# Fitting a nanobody to a helical face of a bacterial photolyase

This site on bacterial deoxyribodipyrimidine photo-lyase poses a problem of mixed chemistry. Its helices present aromatic and aliphatic side chains among acids, amides and lysines, and nearby loops add more charge. A binder has to cover the nonpolar surface while leaving each polar group either a partner or access to water.

The target sequence is: MNASPEILNSPANPVYKNIEWRNNTEEFDLWVQGKTGYPIVDAGMRELNETGFMHNRVRMITGSFLVKHLLIDWRWGEKYFRHTLIDGDTSQNVGNWQWVAGTGFDAAPYFRIFNPIRQSEKFDREGFYIRKWVPELASLSSKQIHSPWEINEKSPELTSVRLGEDYPLPIIEHSFARARCLETYKRARSEAT

The starting nanobody (VHH) is: QVQLQESGGGLVQPGGSLRLSCAASGSVSSNNAMGWYRQTPGNQRELVATITTTGFTLYADSLKGRFTISRENAENTVYLQMNSLKPEDTAIYYCKYSDLSGRSLTTSYWGQGTQVTVSS

Computed backbone of the complex, before any changes:
């Protein structure tokens, strides 16, 4: 093999070497622990930690969240997945992460930032996956389980789940995270000329 | 419910080495991460290194391989080997424990801190 370690540890599209990653280590720890306050992300990470497996769709959701919502370097996530997944392949894993981060070799000038709530509803409509891996949320209805913090905002209901105690409030609001990510990537492209 | 016992700090000359240790006791989960952060006055704590029970490691980029983290799972103890120490490595080093099992309400614990001083 003639490839150097730098190829495996660098974005394939050099424009994105300039991304200003936040790399907040406390947020990385929460992502690893499955305590981000986004149930689908947390379910995925807890499944990974417990079994060494994670459904491919959920890998995309959790990976996108780390990179785009938290602006944490995709290589941190790739390293964690490669170490923890029992079926991981280094070359395939790096390619998947570059695709998730939008740093791979593709022609598109923009990328999409998945809304974790919508992705959760689409993947886990009835909430079975979340209830299995985030049992503190098991009493919530399928309407509530994908975004539990909205129960308190719109129409507080009696529930056995105490947000901020039994399950964390979301570490970041989606619309804010999306705007921050778009600006960060825009700056990286501008600096590359 | 997790207690951390740190040791191994002290005064060392530039270019020297130190080995920090941190032992966790109490309700230690079978799936956890442990490691060190360091802090200088007026600054935030910064990552030095972490290691999980399965052997995943993460290092601060600025260390460039001068530090090596390892662990003994049977004793819930982690070690930080610090080589080629420089005056800028002078800091308080805090052990951190994080539960990865998802079963504990408390996500992490901090040690009391160990002073490392690098000066001639």
């Amino acid at each position: 093999m003639n490839a150097s370690p730098e190829i495996l540890n660098s974005p394939a599209n050099p424009v994105y070497k300039n991304i200003e990653w936040r790399n907040n280590t406390e947020e990385f720890d929460l992502w690893v622990q499955g305590k981000t306050g986004y149930p689908i992300v947390d379910a995925g990470m807890r499944e990974l930690n417990e079994t060494g497996f994670m459904h491919n769709r959920v890998r995309m959701i959790t990976g996108s969240f780390l990179v785009k919502h938290l602006l944490i370097d995709w290589r941190w996530g790739e390293k964690y997945f490669r170490h923890t997944l029992i079926d991981g392949d280094t070359s395939q894993n790096v390619g998947n992460w570059q695709w998730v981060a939008g740093t791979g070799f593709d022609a598109a000038p923009y990328f999409r930032i998945f809304n974790p709530i919508r992705q959760s509803e689409k993947f886990d409509r009835e909430g079975f996956y979340i209830r299995k891996w985030v049992p503190e949320l098991a009493s919530l209805s399928s309407k509530q389980i994908h975004s539990p913090w909205e129960i308190n905002e719109k129409s507080p209901e009696l529930t056995s789940v105490r947000l901020g105690e039994d399950y964390p409030l979301p570490i970041i609001e989606h619309s804010f995270a999306r705007a921050r990510c778009l600006e960060t990537y825009k700056r990286a492209r501008s600096e590359a000329t | 419910q997790v207690q951390l016992q740190e040791s191994g700090g002290g005064l060392v000359q530039p270019g020297g080495s130190l080995r920090l240790s941190c032992a966790a006791s109490g309700s230690v989960s079978s799936n956890n991460a442990m490691g060190w952060y360091r802090q200088t006055p007026g600054n935030q704590r910064e990552l030095v290194a972490t290691i999980t029970t399965t052997g995943f490691t993460l290092y601060a980029d600025s260390l460039k391989g001068r530090f090596t983290i390892s662990r003994e799972n049977a004793e819930n103890t982690v070690y930080l080997q610090m080589n080629s120490l420089k005056p800028e490595d002078t800091a308080i080093y805090y052990c951190k424990y994080s539960d990865l099992s998802g079963r504990s309400l408390t996500t992490s614990y901090w040690g009391q801190g160990t002073q490392v001083t690098v000066s001639s």

Residues are numbered sequentially along each chain, without an antibody numbering scheme. All structures and binding outcomes here are computed predictions rather than measurements.

In the starting model, the binder's CDR2 lies against target Phe28, Trp76, Lys79, Tyr80 and His83. CDR3 forms salt bridges to target Asp29 and Glu50 and covers Val32, Gln33 and Lys35. CDR1 Asn31 hydrogen-bonds to the backbone of target Asn49, and framework Leu47 rests on target Thr25. Each variant is a mutation of the current lead, which is initially this nanobody.

## p.Thr107Asn

The calculation is indifferent to p.Thr107Asn in CDR3, so the current lead stays. Threonine rests against target Lys35, whereas asparagine only grazes Leu30, Gln33 and Lys35. Either that packing is worth little, or something offsets its loss.

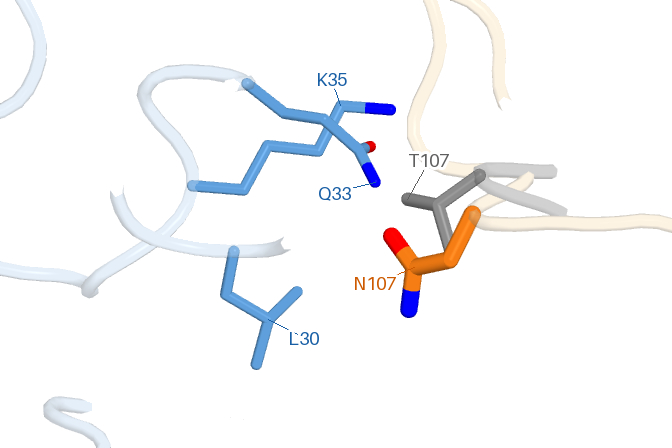
The p.Thr107Asn mutation, with the old side chain in gray, the new one in orange, and target Leu30, Gln33 and Lys35 in blue. In every panel, a dashed line is a polar contact in that particular model; the description keeps to bonds found in a majority of the models.

## p.Ser104Ala

With p.Ser104Ala in CDR3, the nanobody is about as likely to bind, by the model, and serine is retained. Its glancing contact with target Lys35 gives way to an alanine with no persistent partner, suggesting that the hydroxyl contributes little.

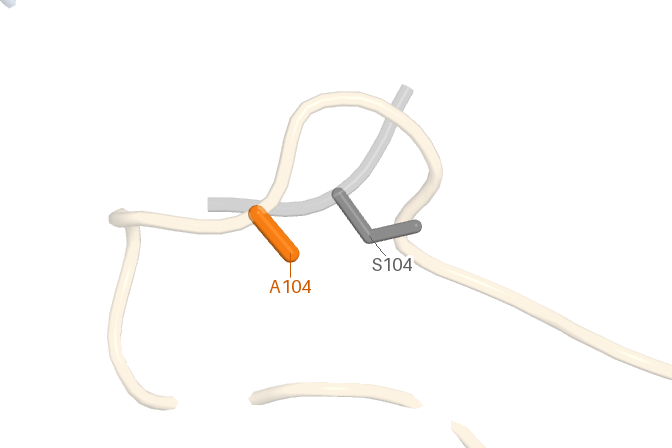
The p.Ser104Ala mutation, with no target residue near enough to draw.

## p.Phe56Ile

The CDR2 mutation p.Phe56Ile is strongly disfavored by the calculation and is dropped. Phenylalanine lies against target Lys79, Tyr80 and His83, and its backbone hydrogen-bonds to His83. The variant cannot be placed reliably on the target. Isoleucine is still hydrophobic, so the missing property may be the broad, flat face of the ring.

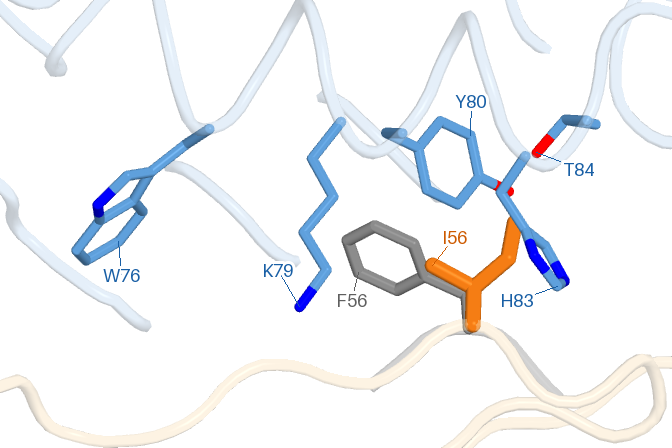
The p.Phe56Ile variant laid onto the earlier design's pose, beside target Trp76, Lys79, Tyr80, His83 and Thr84.

## p.Phe56Trp

At the same position, p.Phe56Trp leaves predicted binding essentially unchanged, and the current lead keeps phenylalanine. Tryptophan preserves the old contacts, including the backbone hydrogen bond, and also reaches target Phe28. Elsewhere, binder Ser98 gains a hydrogen bond to target Asp29, while binder Thr107 loses its packing against Lys35. A larger aromatic appears to fit, without net benefit.

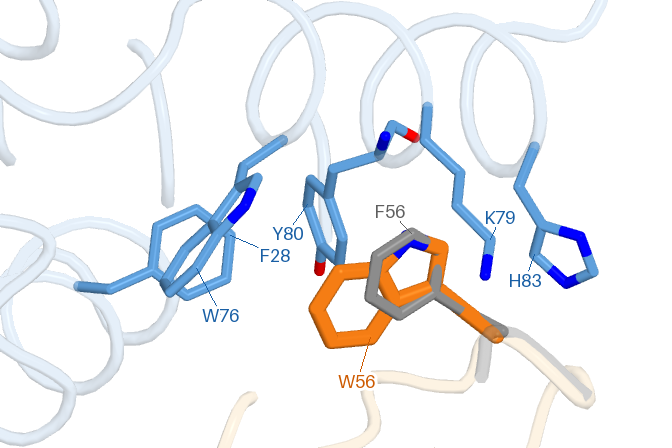
The p.Phe56Trp mutation among target Phe28, Trp76, Lys79, Tyr80 and His83.

## p.Lys96Ala

By the model, p.Lys96Ala at the base of CDR3 makes the nanobody less likely to bind, so lysine stays. Alanine removes the amine that forms a salt bridge with target Asp29, and the variant's placement becomes uncertain. That charge pair probably helps to position the binder.

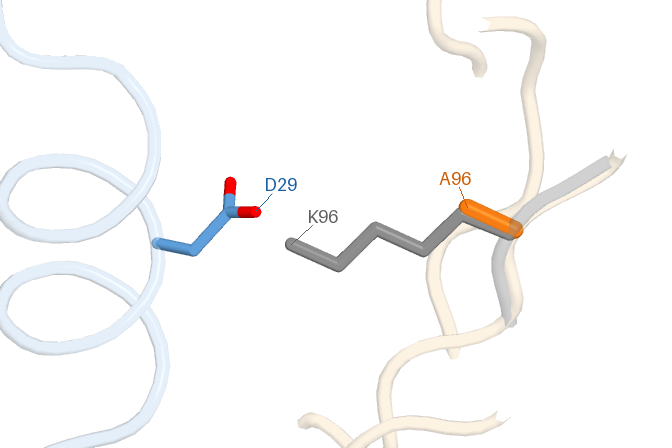
The p.Lys96Ala variant superimposed on the earlier pose, opposite target Asp29.

## p.Phe56Gln

Back in CDR2, p.Phe56Gln is heavily disfavored by the calculation and is set aside. No dependable binding geometry emerges. A flexible, polar amide is presumably a poor substitute for a ring against target Lys79, Tyr80 and His83, since it offers less surface and costs more to desolvate.

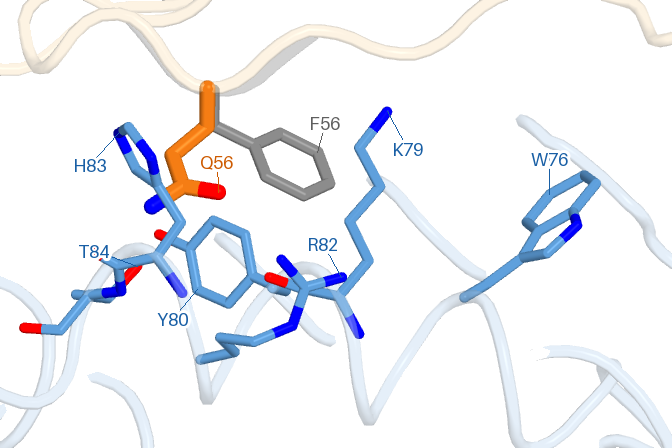
The p.Phe56Gln variant on the earlier pose, with target Trp76, Lys79, Tyr80, Arg82, His83 and Thr84.

## p.Thr54Glu

The CDR2 variant p.Thr54Glu is much less likely to bind, by the model, and is discarded. Threonine hydrogen-bonds to target His83 through both backbone and side chain, while the glutamate variant has no well-defined position on the target. A long, charged side chain may be unable to reproduce that close polar fit.

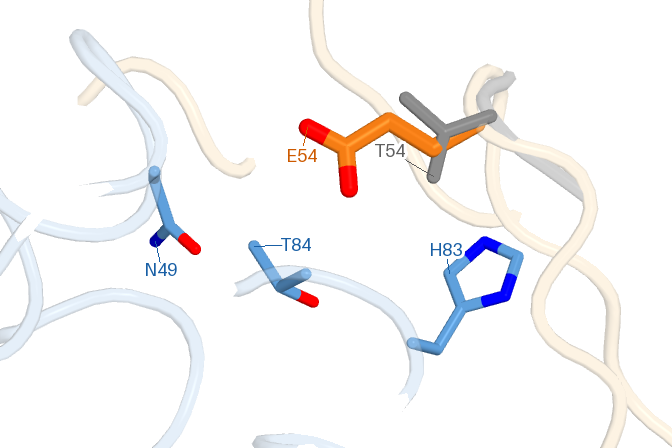
The p.Thr54Glu variant overlaid on the earlier pose, near target Asn49, His83 and Thr84.

## p.Phe56Lys

For p.Phe56Lys in CDR2, the model finds binding far less likely, and the current lead stands. The complex is too uncertain to assign new contacts. Lysine gives up the aromatic face and would bring a positive charge near target Lys79, and either could contribute.

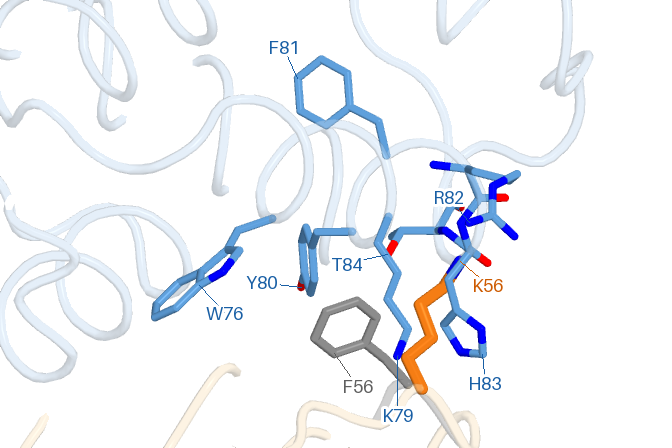
The p.Phe56Lys variant on the earlier pose, with target residues including Trp76, Lys79, Tyr80 and His83.

## p.Phe56His

The mutation p.Phe56His is strongly disfavored by the calculation and is not kept. Histidine retains a flat ring to offer target Tyr80 and His83, yet no reliable complex results. Imidazole is smaller and more polar than phenyl, which suggests that this CDR2 position needs size and hydrophobicity as well as aromaticity.

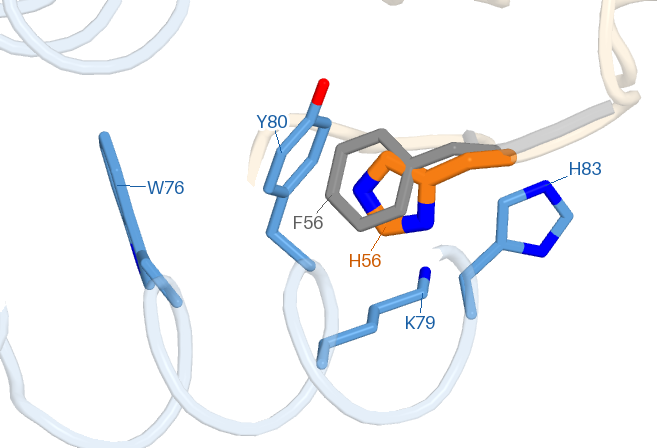
The p.Phe56His variant laid onto the earlier pose, facing target Trp76, Lys79, Tyr80 and His83.

## p.Thr54Asp

With p.Thr54Asp in CDR2, binding is much less likely by the model, so threonine remains. The arrangement hydrogen-bonded to target His83 gives way to an uncertain placement. Aspartate is shorter than glutamate and also fares badly, pointing to the negative charge or the loss of threonine's hydroxyl and shape, rather than length alone.

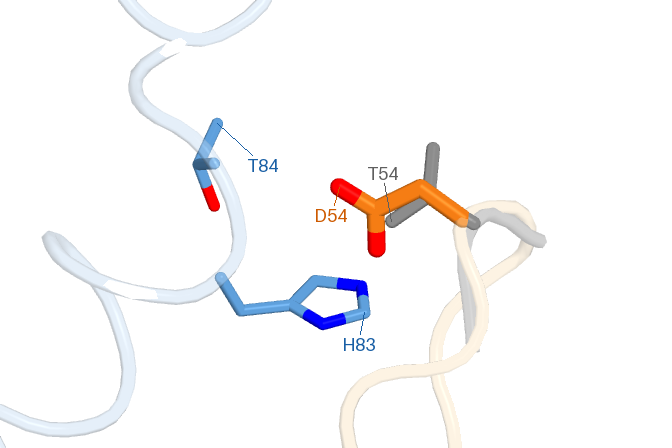
The p.Thr54Asp variant superimposed on the earlier pose, beside target His83 and Thr84.

## p.Thr107Ser

In CDR3, p.Thr107Ser is strongly favored by the calculation and becomes the current lead. Threonine's packing against target Lys35 is replaced by faint contact with Gln33 and Lys35. Asparagine loosens the same packing without benefit, so the contacts do not explain the gain. Keeping a hydroxyl while shedding the methyl might let the loop settle differently, but that is conjecture.

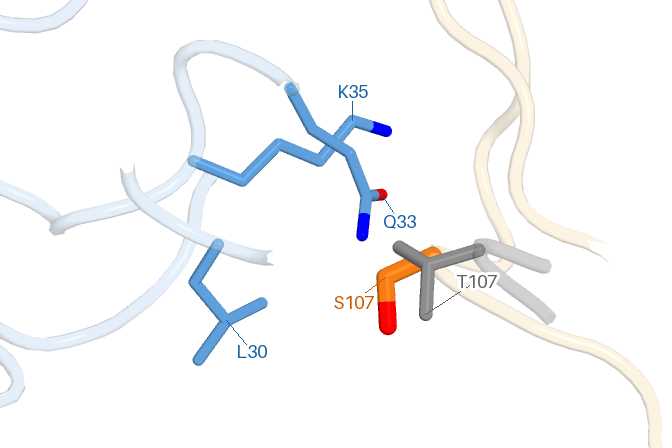
The p.Thr107Ser mutation next to target Leu30, Gln33 and Lys35.

## p.Leu100Ile

Added to the Ser107 design, p.Leu100Ile in CDR3 is neither favored nor disfavored by the calculation, and leucine stays. Leucine covers target Val32 and Gln33, whereas isoleucine covers Val32 and Asn49. Binder Ser98 also loses its packing against Gln33. This patch seems to accept either aliphatic shape.

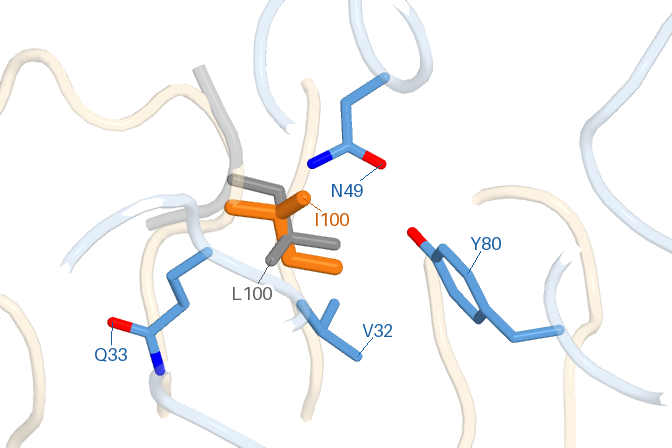
The p.Leu100Ile mutation with target Val32, Gln33, Asn49 and Tyr80.

## p.Ser30Arg

The CDR1 variant p.Ser30Arg is less likely to bind, by the model, and is not carried forward. Neither serine nor arginine has a lasting contact with the target, so the contacts leave this penalty unexplained.

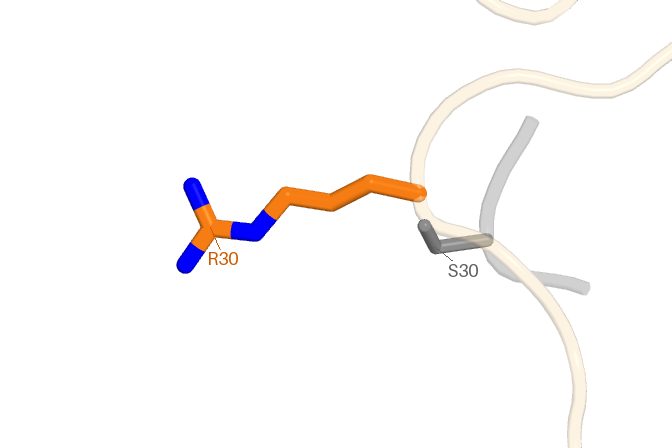
The p.Ser30Arg mutation, with no target residue within drawing distance.

## p.Leu105Lys

The CDR3 mutation p.Leu105Lys is favored by the calculation and joins Ser107 in the current lead. Leucine only skims target Lys35, Glu165 and Asp166, while lysine forms a salt bridge with Asp166. It also approaches the positively charged target Arg162, but pairing with the acidic loop apparently outweighs that repulsion.

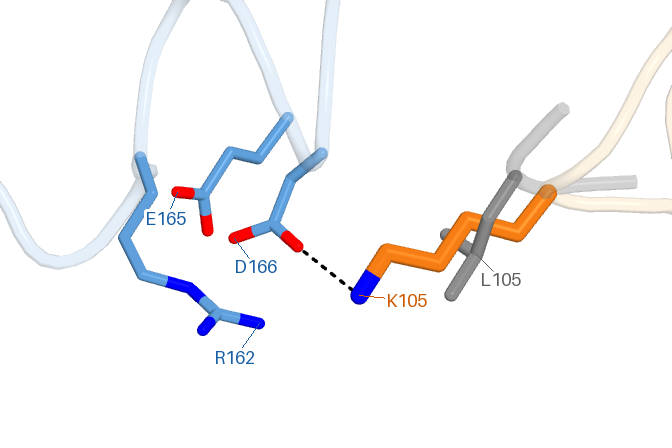
The p.Leu105Lys mutation near target Arg162, Glu165 and Asp166.

## p.Phe56Leu

On this background, p.Phe56Leu in CDR2 makes binding far less likely, by the model, and is dropped. In the current lead, phenylalanine nestles against target Phe28, Lys79, Tyr80 and His83; with leucine, the nanobody finds no convincing placement. As with isoleucine, aliphatic bulk seems unable to replace a large ring.

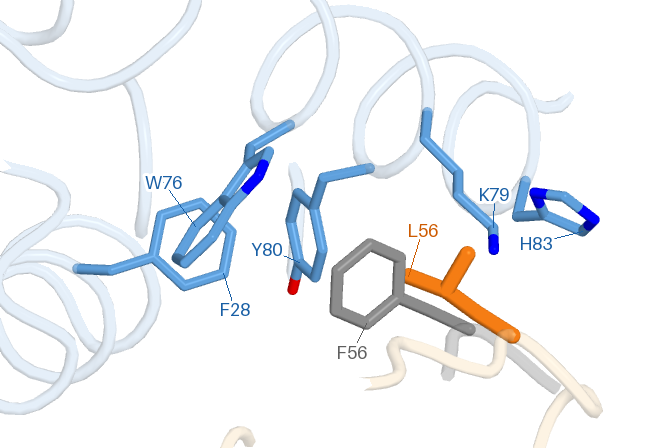
The p.Phe56Leu mutation among target Phe28, Trp76, Lys79, Tyr80 and His83.

## p.Leu58Trp

Further along CDR2, p.Leu58Trp is strongly disfavored by the calculation, leaving the current lead in place. Leucine contacts target Phe28 and Trp76, but tryptophan keeps only Phe28. Binder Thr54 and the Phe56 backbone gain hydrogen bonds to target His83, while binder Thr57 loses one to Lys79. The bulky indole may shift the loop at a cost those new bonds do not repay.

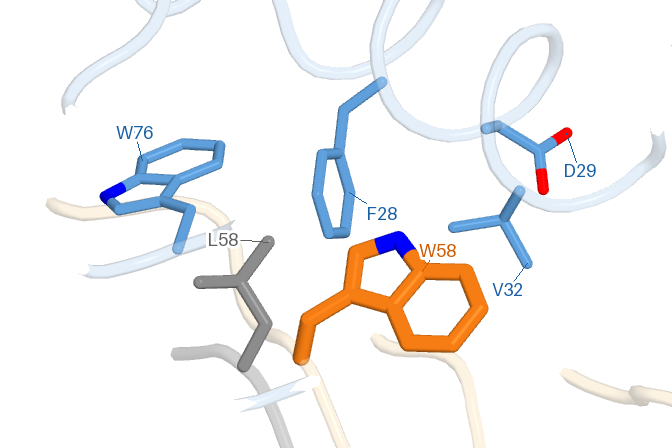
The p.Leu58Trp mutation beside target Phe28, Asp29, Val32 and Trp76.

## p.Ser101Leu

With p.Ser101Leu in CDR3, the nanobody is more likely to bind, by the model, and this variant becomes the current lead. Serine scarcely reaches target Glu50, whereas leucine lies against it. Glutamate has methylene groups beneath its carboxylate, and leucine plausibly covers these while leaving the charge available for pairing.

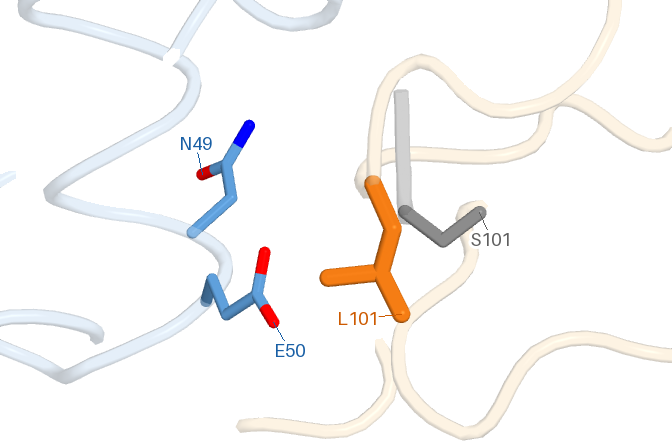
The p.Ser101Leu mutation alongside target Asn49 and Glu50.

## p.Leu58Pro

The CDR2 mutation p.Leu58Pro is disfavored by the calculation, so leucine is retained. Proline keeps the contact with target Phe28 but loses Trp76. Binder Thr54 and Phe56 gain hydrogen bonds to target His83, while binder Thr57 loses its backbone and side-chain bonds to Lys79. Tryptophan makes a similar trade, suggesting that contact with Trp76 and Lys79 matters more than extra bonding to His83.

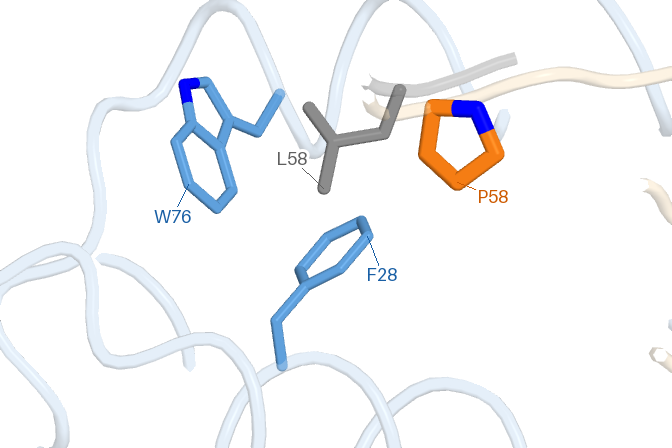
The p.Leu58Pro mutation with target Phe28 and Trp76.

## p.Ser101Leu, p.Leu105Lys and p.Thr107Ser together

The best design overall carries these three CDR3 mutations. The calculation strongly favors it over the starting nanobody and predicts its interface with confidence.

The final sequence is: QVQLQESGGGLVQPGGSLRLSCAASGSVSSNNAMGWYRQTPGNQRELVATITTTGFTLYADSLKGRFTISRENAENTVYLQMNSLKPEDTAIYYCKYSDLLGRSKTSSYWGQGTQVTVSS

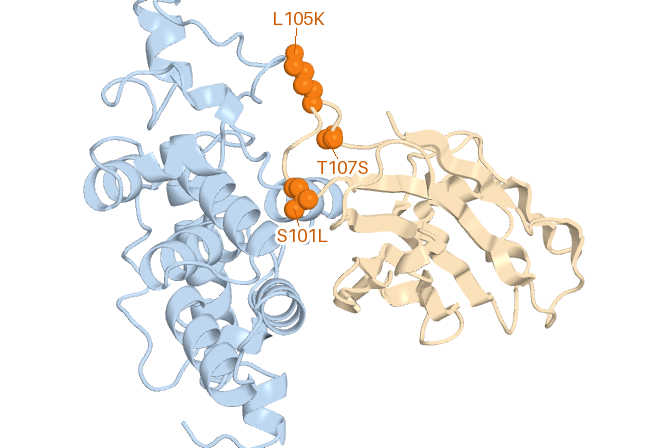
The final complex, with the target in pale blue, the binder in pale orange, and the side chains from p.Ser101Leu, p.Leu105Lys and p.Thr107Ser as orange spheres.

## What this target wants from a binder

In CDR2, the predictions favor preserving the fit to the target's aromatic patch. Binder position 56 needs a large aromatic, phenylalanine or tryptophan, against target Phe28, Lys79, Tyr80 and His83. Leucine suits position 58, where it spans target Phe28 and Trp76. In the final model, binder Thr54 hydrogen-bonds to the backbone of target His83, and binder Thr57 to Lys79.

In CDR3, the predictions favor complementary charges with aliphatic packing beside them. Binder Lys96 pairs with target Asp29, and binder Lys105 with Asp166; binder Arg103 pairs with Glu50, although no variant tests it. Leucine or isoleucine at position 100 covers target Val32, and leucine at 101 lies against Glu50. Serine is preferred at 107, next to a stretch, binder residues 104 to 106, whose backbone hydrogen-bonds to target Lys35 in the final model.

The binder substitutions that the predictions argue against are aliphatic, polar or charged residues at 56, histidine included; acids at 54; tryptophan or proline at 58; alanine at 96; and, for no evident structural reason, arginine at 30.